The starting design is a nanobody modelled against a VapC family toxin from a type II toxin-antitoxin system of Verrucomicrobiales.

Target: MPFLLDTVTISAFRRPAKAGPQLVQWQQSQQGQIGYLSVVTLNELRFGMKKVQSRDPVFASNLATWYDQIIALPDHFRILNVDRAIAEQAADFRAEHGTSFEDSLIAATAKIHGLTLATRNTADFKPTGISLVNPWEFSP

Starting nanobody: EVQLVESGGGLVQAGGSLRLFCAASGFTDDDETLAWLRQAPGKRREWVALIDDDGDINYADSVKDRFTISRDNAKNTVSLQMNSLKPEDTAIYFCARLDPFFRVLWGQGTQVTVSS

Here is the predicted structure of the unmutated complex.
Amino acid sequence: MPFLLDTVTISAFRRPAKAGPQLVQWQQSQQGQIGYLSVVTLNELRFGMKKVQSRDPVFASNLATWYDQIIALPDHFRILNVDRAIAEQAADFRAEHGTSFEDSLIAATAKIHGLTLATRNTADFKPTGISLVNPWEFSP
Amino acid sequence: EVQLVESGGGLVQAGGSLRLFCAASGFTDDDETLAWLRQAPGKRREWVALIDDDGDINYADSVKDRFTISRDNAKNTVSLQMNSLKPEDTAIYFCARLDPFFRVLWGQGTQVTVSS
Repeated sequence: MPFLLDTVTISAFRRPAKAGPQLVQWQQSQQGQIGYLSVVTLNELRFGMKKVQSRDPVFASNLATWYDQIIALPDHFRILNVDRAIAEQAADFRAEHGTSFEDSLIAATAKIHGLTLATRNTADFKPTGISLVNPWEFSP
Repeated sequence: EVQLVESGGGLVQAGGSLRLFCAASGFTDDDETLAWLRQAPGKRREWVALIDDDGDINYADSVKDRFTISRDNAKNTVSLQMNSLKPEDTAIYFCARLDPFFRVLWGQGTQVTVSS
């Protein structure tokens, strides 16, 4: 089943030993599948990079290289834009469940594209009724 | 292309030690995670140890305190010191690189056999 990855999930692949072994095992079970990313996730990643630039420019440079690799590998990742259907669905989620603006766009992207959202924070998304998986709870 | 070549496997008696060694070539940067996995007869491949580029390490519970992973970024190598070996450690051991893009790349493996 194809997965939409939130910011926490895609970021954890940068440091798997820190994130834990369940993520590695989940990634192995997904080998050969394309990971989907919302432009909202790209916004969050790029914001994080820019925010740290002055404080730790070496770390910011490493993040920028990693970010560019995500963008340059369409055989591994597909970027999904927010279109009218997603925007309208996100507004409904926000109004009906009090979901944050960013989370409503993520949930709406998953719903409109028929994707399962891979997130560590499934509780925030449960009211939307979308398909969810937590890779940190993966049991081989 | 990226290649991983394992060495150091062999036959050893229980309680003994081995050191596995992995040479990596074709890497384009140093900030990837390296790992050891193993596959015992009739079982699925399982992770053994992970080491991030900043030195953070994670071990499977079954090998904690007996195995030590280390890396040398200047030589693009990773090693696994295996002490107090048990027959249950008998497996093909694979060196691996964890691609931040969903891919785990591993080599051909090296056989470790622990006799009782």

Numbering runs sequentially along each chain, not by an antibody scheme. The binder's CDR2 loop sets Asp53 and Asp54 against the target's Arg15, while Asp52 hydrogen bonds to the backbone of the target's Ala17 and Lys18. In CDR3, Phe101 and Phe102 cover a largely hydrophobic patch that includes the target's Leu5, Phe13 and Phe77. All structures and binding outcomes here are computed, and nothing has been measured. Each candidate makes two replacements in the running best, initially this design, so an outcome belongs to the pair.

## Candidate 1: positions 102 and 104

Valine goes in place of Phe102, which lies against the target's Leu5, Phe13, Trp26, Gln27 and Phe77, and threonine in place of Val104, which grazes nearby glutamines. The candidate is predicted to bind worse, and the starting design stays. No reliable pose emerges, but valine probably cannot fill the space of an aromatic ring.

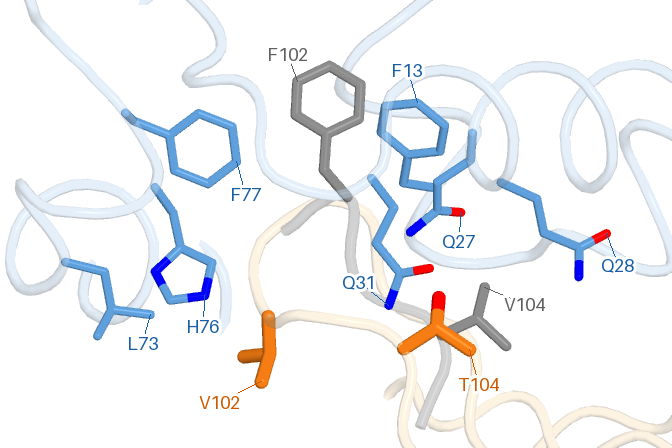
Valine at 102 and threonine at 104, laid onto the earlier pose near the target's Phe13, Gln27 and Phe77, with old side chains gray, new ones orange and target residues blue. Only one of the repeated predictions is pictured each time, with dashes for its possible hydrogen bonds; the discussion ignores those that don't recur across predictions.

## Candidate 2: positions 50 and 103

Phenylalanine stands in place of Leu50, a CDR2 residue touching the target's Ala17 and Val24, and methionine in place of Arg103, which hydrogen bonds to the target's His76. The calculation disfavors the pair. The pose is too uncertain to interpret, though the ring may crowd the helical surface and methionine gives up the polar bond.

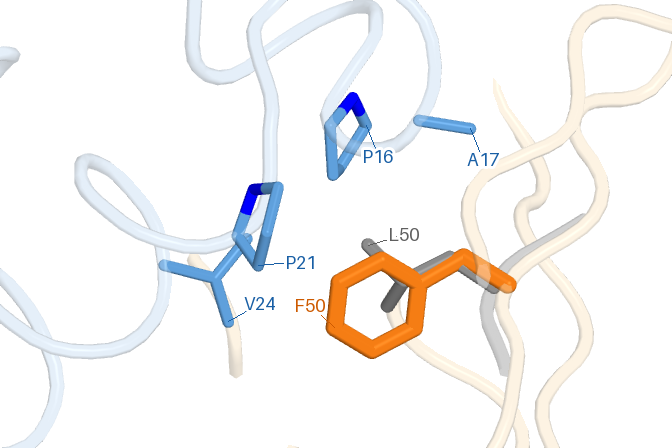
Phenylalanine in place of Leu50, near the target's Ala17 and Val24.

## Candidate 3: positions 32 and 58

This candidate has tyrosine in place of Glu32, a CDR1 residue without a stable contact, and leucine in place of Asn58, which bonds to the backbone of the target's Ala17 and touches Pro21. The modelled interface improves, making this the running best.

Leu58 trades the hydrogen bond for contact with the target's Ala17, Pro21 and Val24, a nonpolar surface that plausibly suits it. Tyr32 has no lasting partner, but the binder's neighboring Asp31 gains salt bridges to the target's Arg14 and Arg15. Either replacement could be responsible.

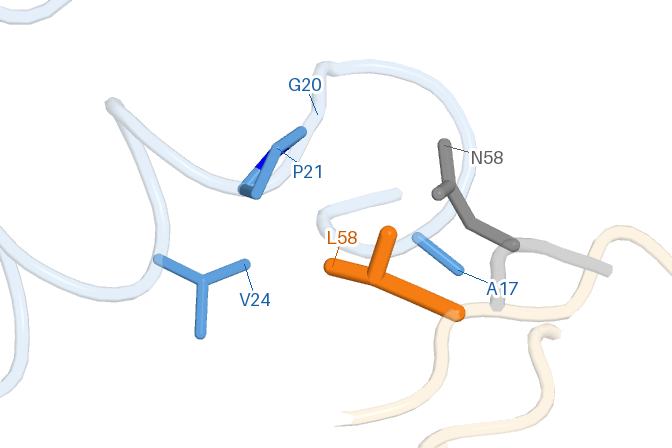
Leucine in place of Asn58, with the target's Ala17, Gly20, Pro21 and Val24.

## Candidate 4: positions 101 and 103

Valine is tried in place of Phe101, which now rests on the target's Leu5, Phe13, Trp26 and Phe77, with histidine in place of Arg103 beside the target's His76. Predicted binding is worse, so neither is kept. His103 preserves the hydrogen bond, but Val101 sits by the target's Leu73, His76 and Phe77 and loses a backbone bond to Gln27. In this setting, the hydrophobic patch may be left poorly covered.

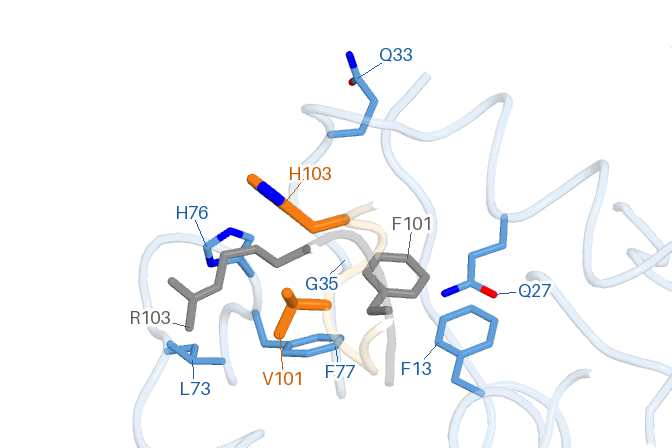
Valine at 101 and histidine at 103, with the target's Phe13, Leu73, His76 and Phe77.

## Candidate 5: positions 100 and 101

Valine again goes in place of Phe101 on that patch, now with glycine in place of Pro100, which leans on the target's Trp66. The calculation favors this pair, and it becomes the running best.

The pose shifts. Gly100 makes a backbone hydrogen bond to the target's Trp66, and Val101 touches Phe77. The binder's Phe102 picks up the target's Phe13 and Gln27, while Asp99 bonds to the target's Gln69. Since the same valine fared differently before, its effect likely depends on its neighbors, with flexible glycine perhaps letting CDR3 resettle.

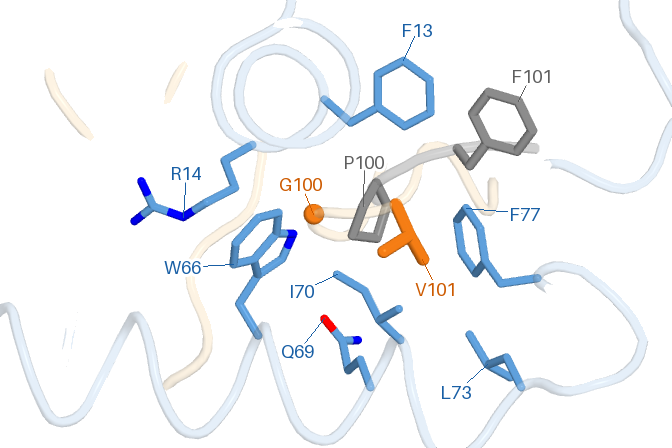
Glycine at 100 and valine at 101, with the target's Phe13, Trp66 and Phe77.

## Candidate 6: positions 103 and 104

Histidine goes in place of Arg103, now against the target's Leu73 and His76, and isoleucine in place of Val104, which has no consistent partner. Predicted binding is essentially unchanged, and the running best stands. In a shifted pose, His103 meets the target's Gly32 and His76, and Ile104 reaches Gln28 and Gln31. The binder's Asp31 loses its salt bridges, however, so gains and losses may cancel.

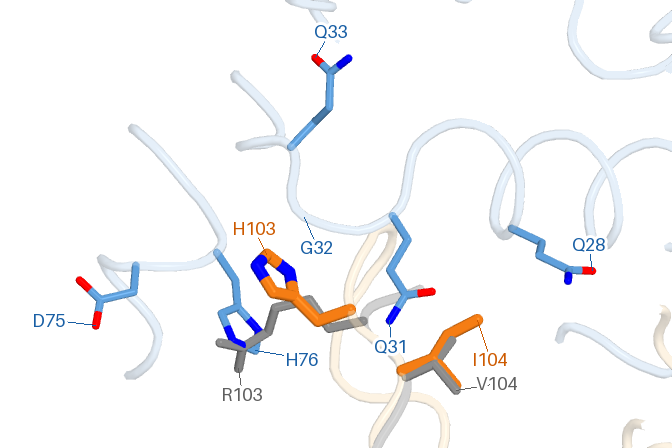
Histidine at 103 and isoleucine at 104 near the target's Gln31 and His76, with the old binder laid onto the new pose.

## Candidate 7: positions 53 and 103

Threonine in place of Asp53, a salt-bridge partner of the target's Arg15, accompanies histidine in place of Arg103 by the target's Leu73 and His76. The modelled interface holds about level, and the pair is not adopted. The pose moves, with His103 again by the target's Gly32 and His76, and Thr53 only brushes Arg15. That bridge may be dispensable, or the rearrangement may offset its loss.

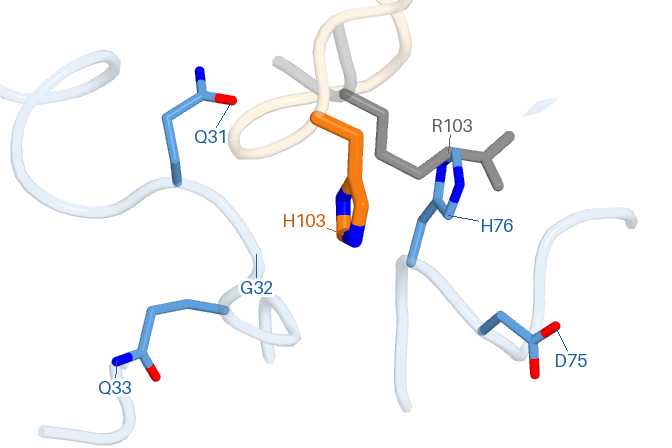
Histidine in place of Arg103 near the target's Gly32 and His76, with the old binder laid onto the new pose.

## Candidate 8: positions 99 and 102

Here serine is in place of Asp99, which bonds to the target's Gln69, and tyrosine in place of Phe102, now nestled among the target's Phe13, Pro16, Leu23, Val24 and Gln27. The modelled interface deteriorates. Ser99 finds no regular partner, and Tyr102 keeps the target's Phe13 and Gln27 and adds Phe77, but leaves the other three. Its hydroxyl may fit poorly in that nonpolar niche.

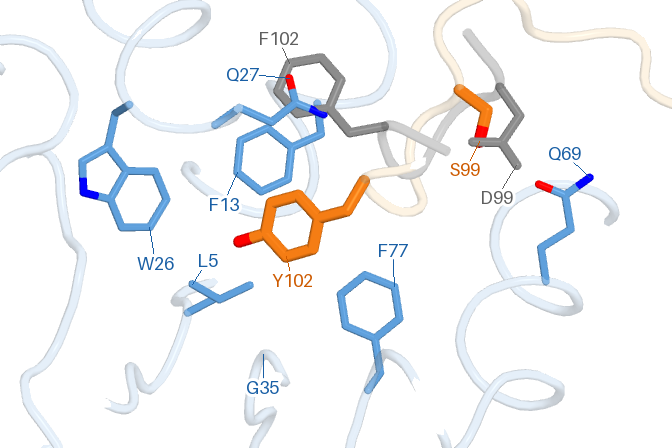
Serine at 99 and tyrosine at 102, with the target's Phe13, Gln27, Gln69 and Phe77.

## Candidate 9: positions 54 and 99

Glycine goes in place of both Asp54, which pairs with the target's Arg15, and Asp99, the partner of the target's Gln69. The result is predicted to bind worse. Gly54 scarcely reaches Arg15 and Gly99 holds no contact. Losing two polar links while loosening two loops is a likely cause.

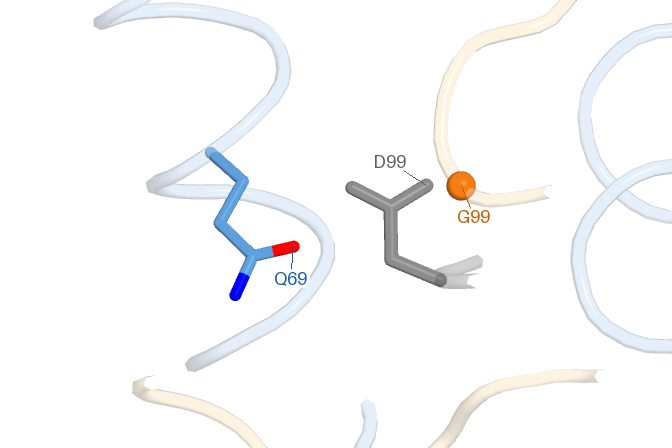
Glycine in place of Asp99, with the target's Gln69.

## Candidate 10: positions 33 and 52

The replacements are glutamine in place of Thr33, which touches the target's Pro16, and valine in place of Asp52, which bonds to the backbone of the target's Ala17 and Lys18. The calculation strongly disfavors them. No dependable pose is found. Valine's side chain cannot accept hydrogen bonds, which may remove an anchor, and glutamine may be too long beside the proline.

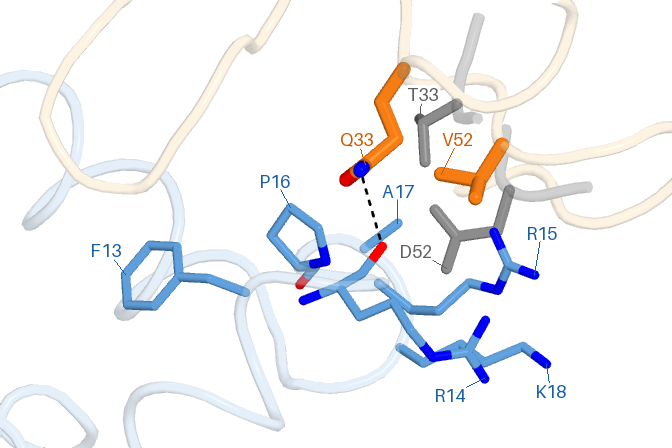
Glutamine at 33 and valine at 52, near the target's Pro16, Ala17 and Lys18.

## Candidate 11: positions 56 and 102

Asparagine stands in place of Asp56, next to the target's Lys18, and aspartate in place of Phe102 in its niche by the target's Phe13. This candidate is predicted to bind worse. Asn56 still touches Lys18, while Asp102 bonds to the target's Gln27 but abandons Pro16, Leu23 and Val24. The binder's Asp52 also loses its bonds to the target's backbone. A charge probably suits the oily niche badly.

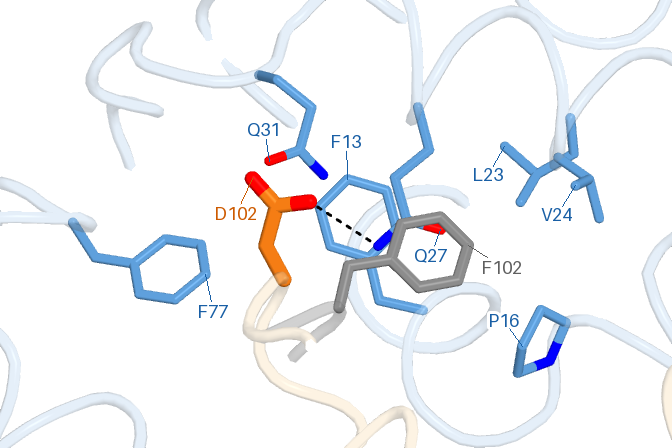
Aspartate in place of Phe102, with the target's Phe13, Val24 and Gln27.

## Candidate 12: positions 50 and 100

Lysine goes in place of Leu50, now just skimming the target's Pro16 and Ala17, and proline in place of Gly100, whose backbone bonds to the target's Trp66. Predicted binding is far worse, and the binder has no trustworthy placement. Lysine brings positive charge toward an already basic stretch, and proline, though present at the start, may not suit the rearranged loop.

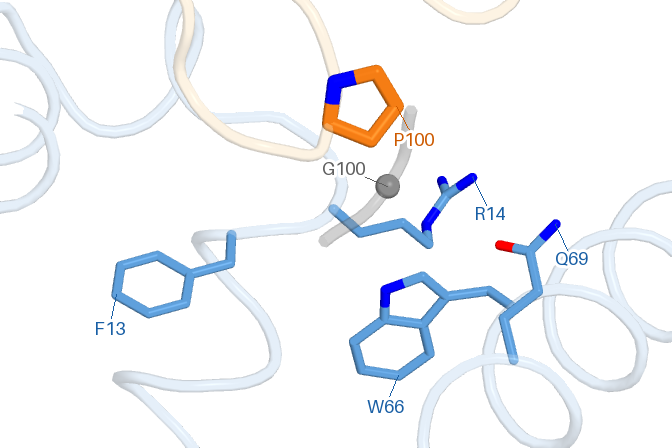
Proline in place of Gly100, near the target's Phe13 and Trp66.

## Candidate 13: positions 50 and 102

This candidate carries threonine in place of Leu50, lightly touching the target's Pro16 and Ala17, and leucine in place of Phe102 by the target's Phe13. The modelled interface deteriorates sharply. Thr50 makes only glancing contact, and Leu102 touches the target's Phe13, Gln27 and Phe77 but not Pro16, Leu23 or Val24. Hydrophobicity without the ring's shape may be insufficient, though the contacts hardly explain so large a drop.

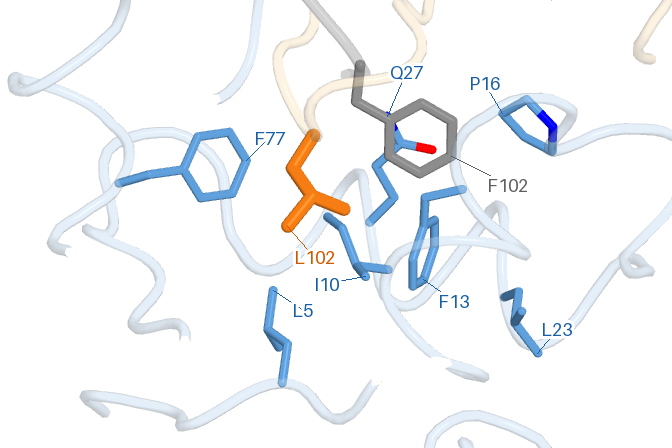
Leucine in place of Phe102, with the target's Phe13, Gln27 and Phe77.

## Candidate 14: positions 58 and 100

Alanine is put in place of Leu58, which spans the target's Ala17, Gly20 and Pro21, and leucine in place of Gly100 at the target's Trp66. The pair is disfavored by the calculation. Ala58 reaches only Ala17, and Leu100 exchanges the backbone bond for contact with the target's Gln69 and Leu73. The added bulk in CDR3 apparently does not repay these losses.

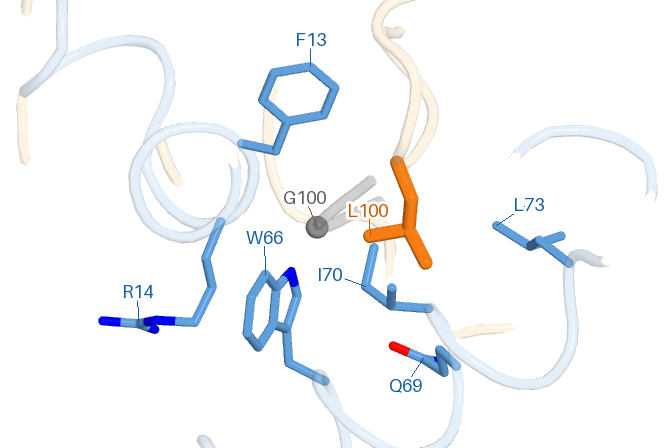
Leucine in place of Gly100, with the target's Trp66, Gln69 and Leu73.

## Candidate 15: positions 54 and 102

Glutamate in place of Asp54, partner of the target's Arg15, is combined with tyrosine in place of Phe102 by the target's Phe13. The candidate is predicted to bind much worse. Glu54 bridges to both Arg15 and Lys18 of the target, but the binder's Asp52 loses its hold on the target's Ala17, and Tyr102 retains only Gln27. Extra salt bridges seem not to make up for dislodged anchors.

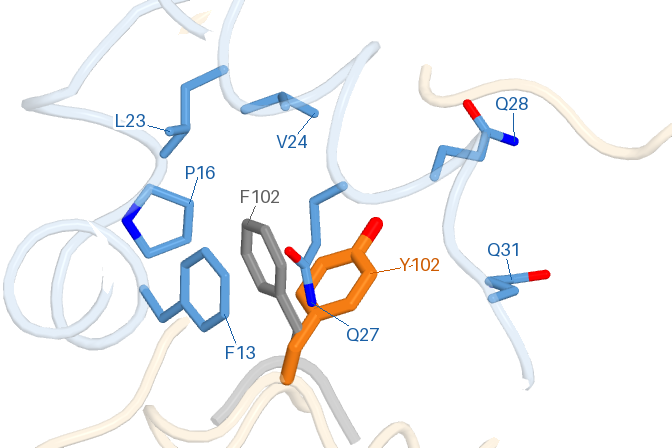
Tyrosine in place of Phe102, with the target's Phe13, Val24 and Gln27.

## Candidate 16: positions 99 and 103

Glutamate goes in place of Asp99, bonded to the target's Gln69, and histidine in place of Arg103, against the target's Leu73 and His76. This pair is predicted to bind better and becomes the running best.

The pose shifts, leaving Glu99 only brushing the target's His76, with His103 against Gly32 and His76. The binder's Val101 gains the target's Leu5 and Phe13 and a backbone bond to Gln27, while Gly100 lets go of the target's Trp66. Histidine brought no gain in its earlier pairings, so the benefit may lie in how the combination reseats CDR3.

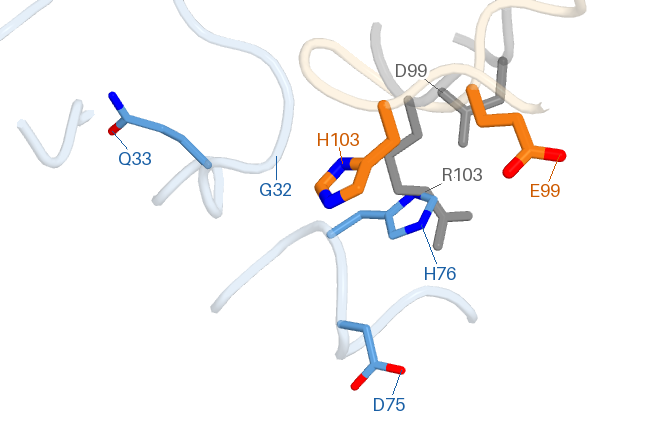
Glutamate at 99 and histidine at 103 near the target's Gly32 and His76, with the old binder laid onto the new pose.

## Candidate 17: positions 50 and 100

Aspartate stands in place of Leu50, now on the target's Val24, and arginine in place of Gly100, which grazes the target's Phe13, His76 and Phe77. The calculation disfavors this heavily and yields no credible pose. Both replacements bring charge to largely nonpolar surfaces, where shedding water would be costly.

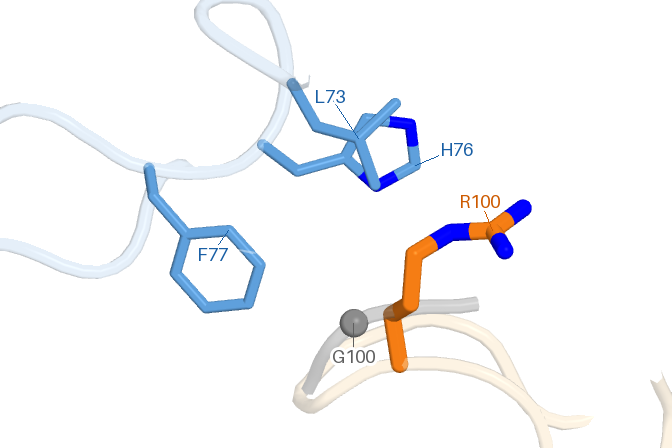
Arginine in place of Gly100, near the target's Leu73, His76 and Phe77.

## Candidate 18: positions 100 and 103

Phenylalanine goes in place of Gly100, at the edge of the target's Phe77, and tryptophan in place of His103, against the target's Gly32 and His76. The modelled interface deteriorates greatly. Phe100 finds the target's Trp66, Ile70, Leu73 and Phe77, but Trp103 makes only faint contacts, and the binder's Val101 and Phe102 both lose the target's Leu5. The large rings probably pull CDR3 out of its seat.

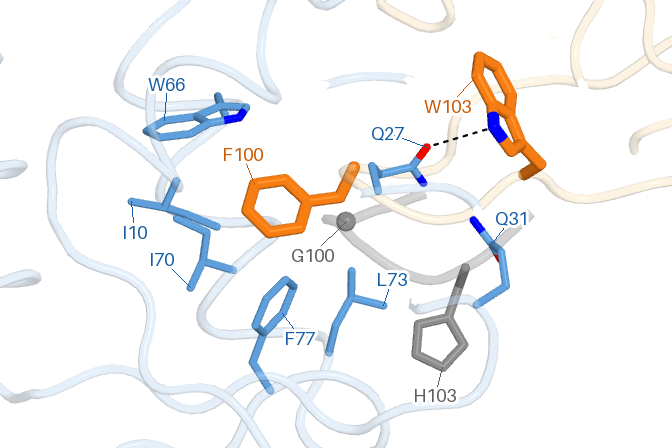
Phenylalanine at 100 and tryptophan at 103, with the target's Gln27, Trp66, Leu73 and Phe77.

## The overall best and what the target wants

Candidate 16 is the overall best, carrying Tyr32, Leu58, Glu99, Gly100, Val101 and His103. It is predicted to bind far better than the start, with moderate confidence in the modelled interface.

Final nanobody: EVQLVESGGGLVQAGGSLRLFCAASGFTDDDYTLAWLRQAPGKRREWVALIDDDGDILYADSVKDRFTISRDNAKNTVSLQMNSLKPEDTAIYFCARLEGVFHVLWGQGTQVTVSS

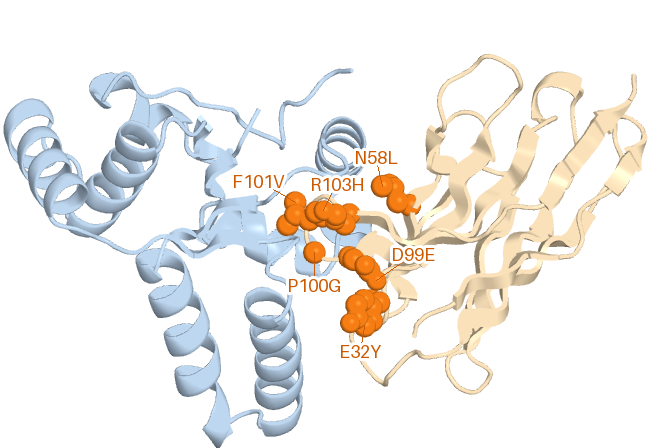
The final complex, with the target pale blue, the binder pale orange and side chains that differ from the start as orange spheres.

No replacement was tested alone, so these preferences are inferences. The predictions favor an acidic CDR2, with Asp52 bonding to the backbone of the target's Ala17 and Lys18, and Asp54 pairing with Arg15. The binder's Asp53 looks more negotiable. Nearby, they favor leucines at binder positions 50 and 58 for the nonpolar surface from the target's Ala17 to Val24.

In CDR3, they favor glycine at 100 together with valine at 101, which covers the target's Leu5, Phe13 and Phe77. They also favor phenylalanine at 102, which ends up against the target's Leu5, Trp26 and the loop around Gln33, bonding backbone to backbone with Gly32. Histidine at 103, beside the target's His76, is favored in combination with Glu99.

The changes to avoid, by these predictions, are charge on the nonpolar surfaces, bulk at position 100, and loss of Leu50, Asp52 or Phe102. New contacts seem to help only while those anchors stay seated.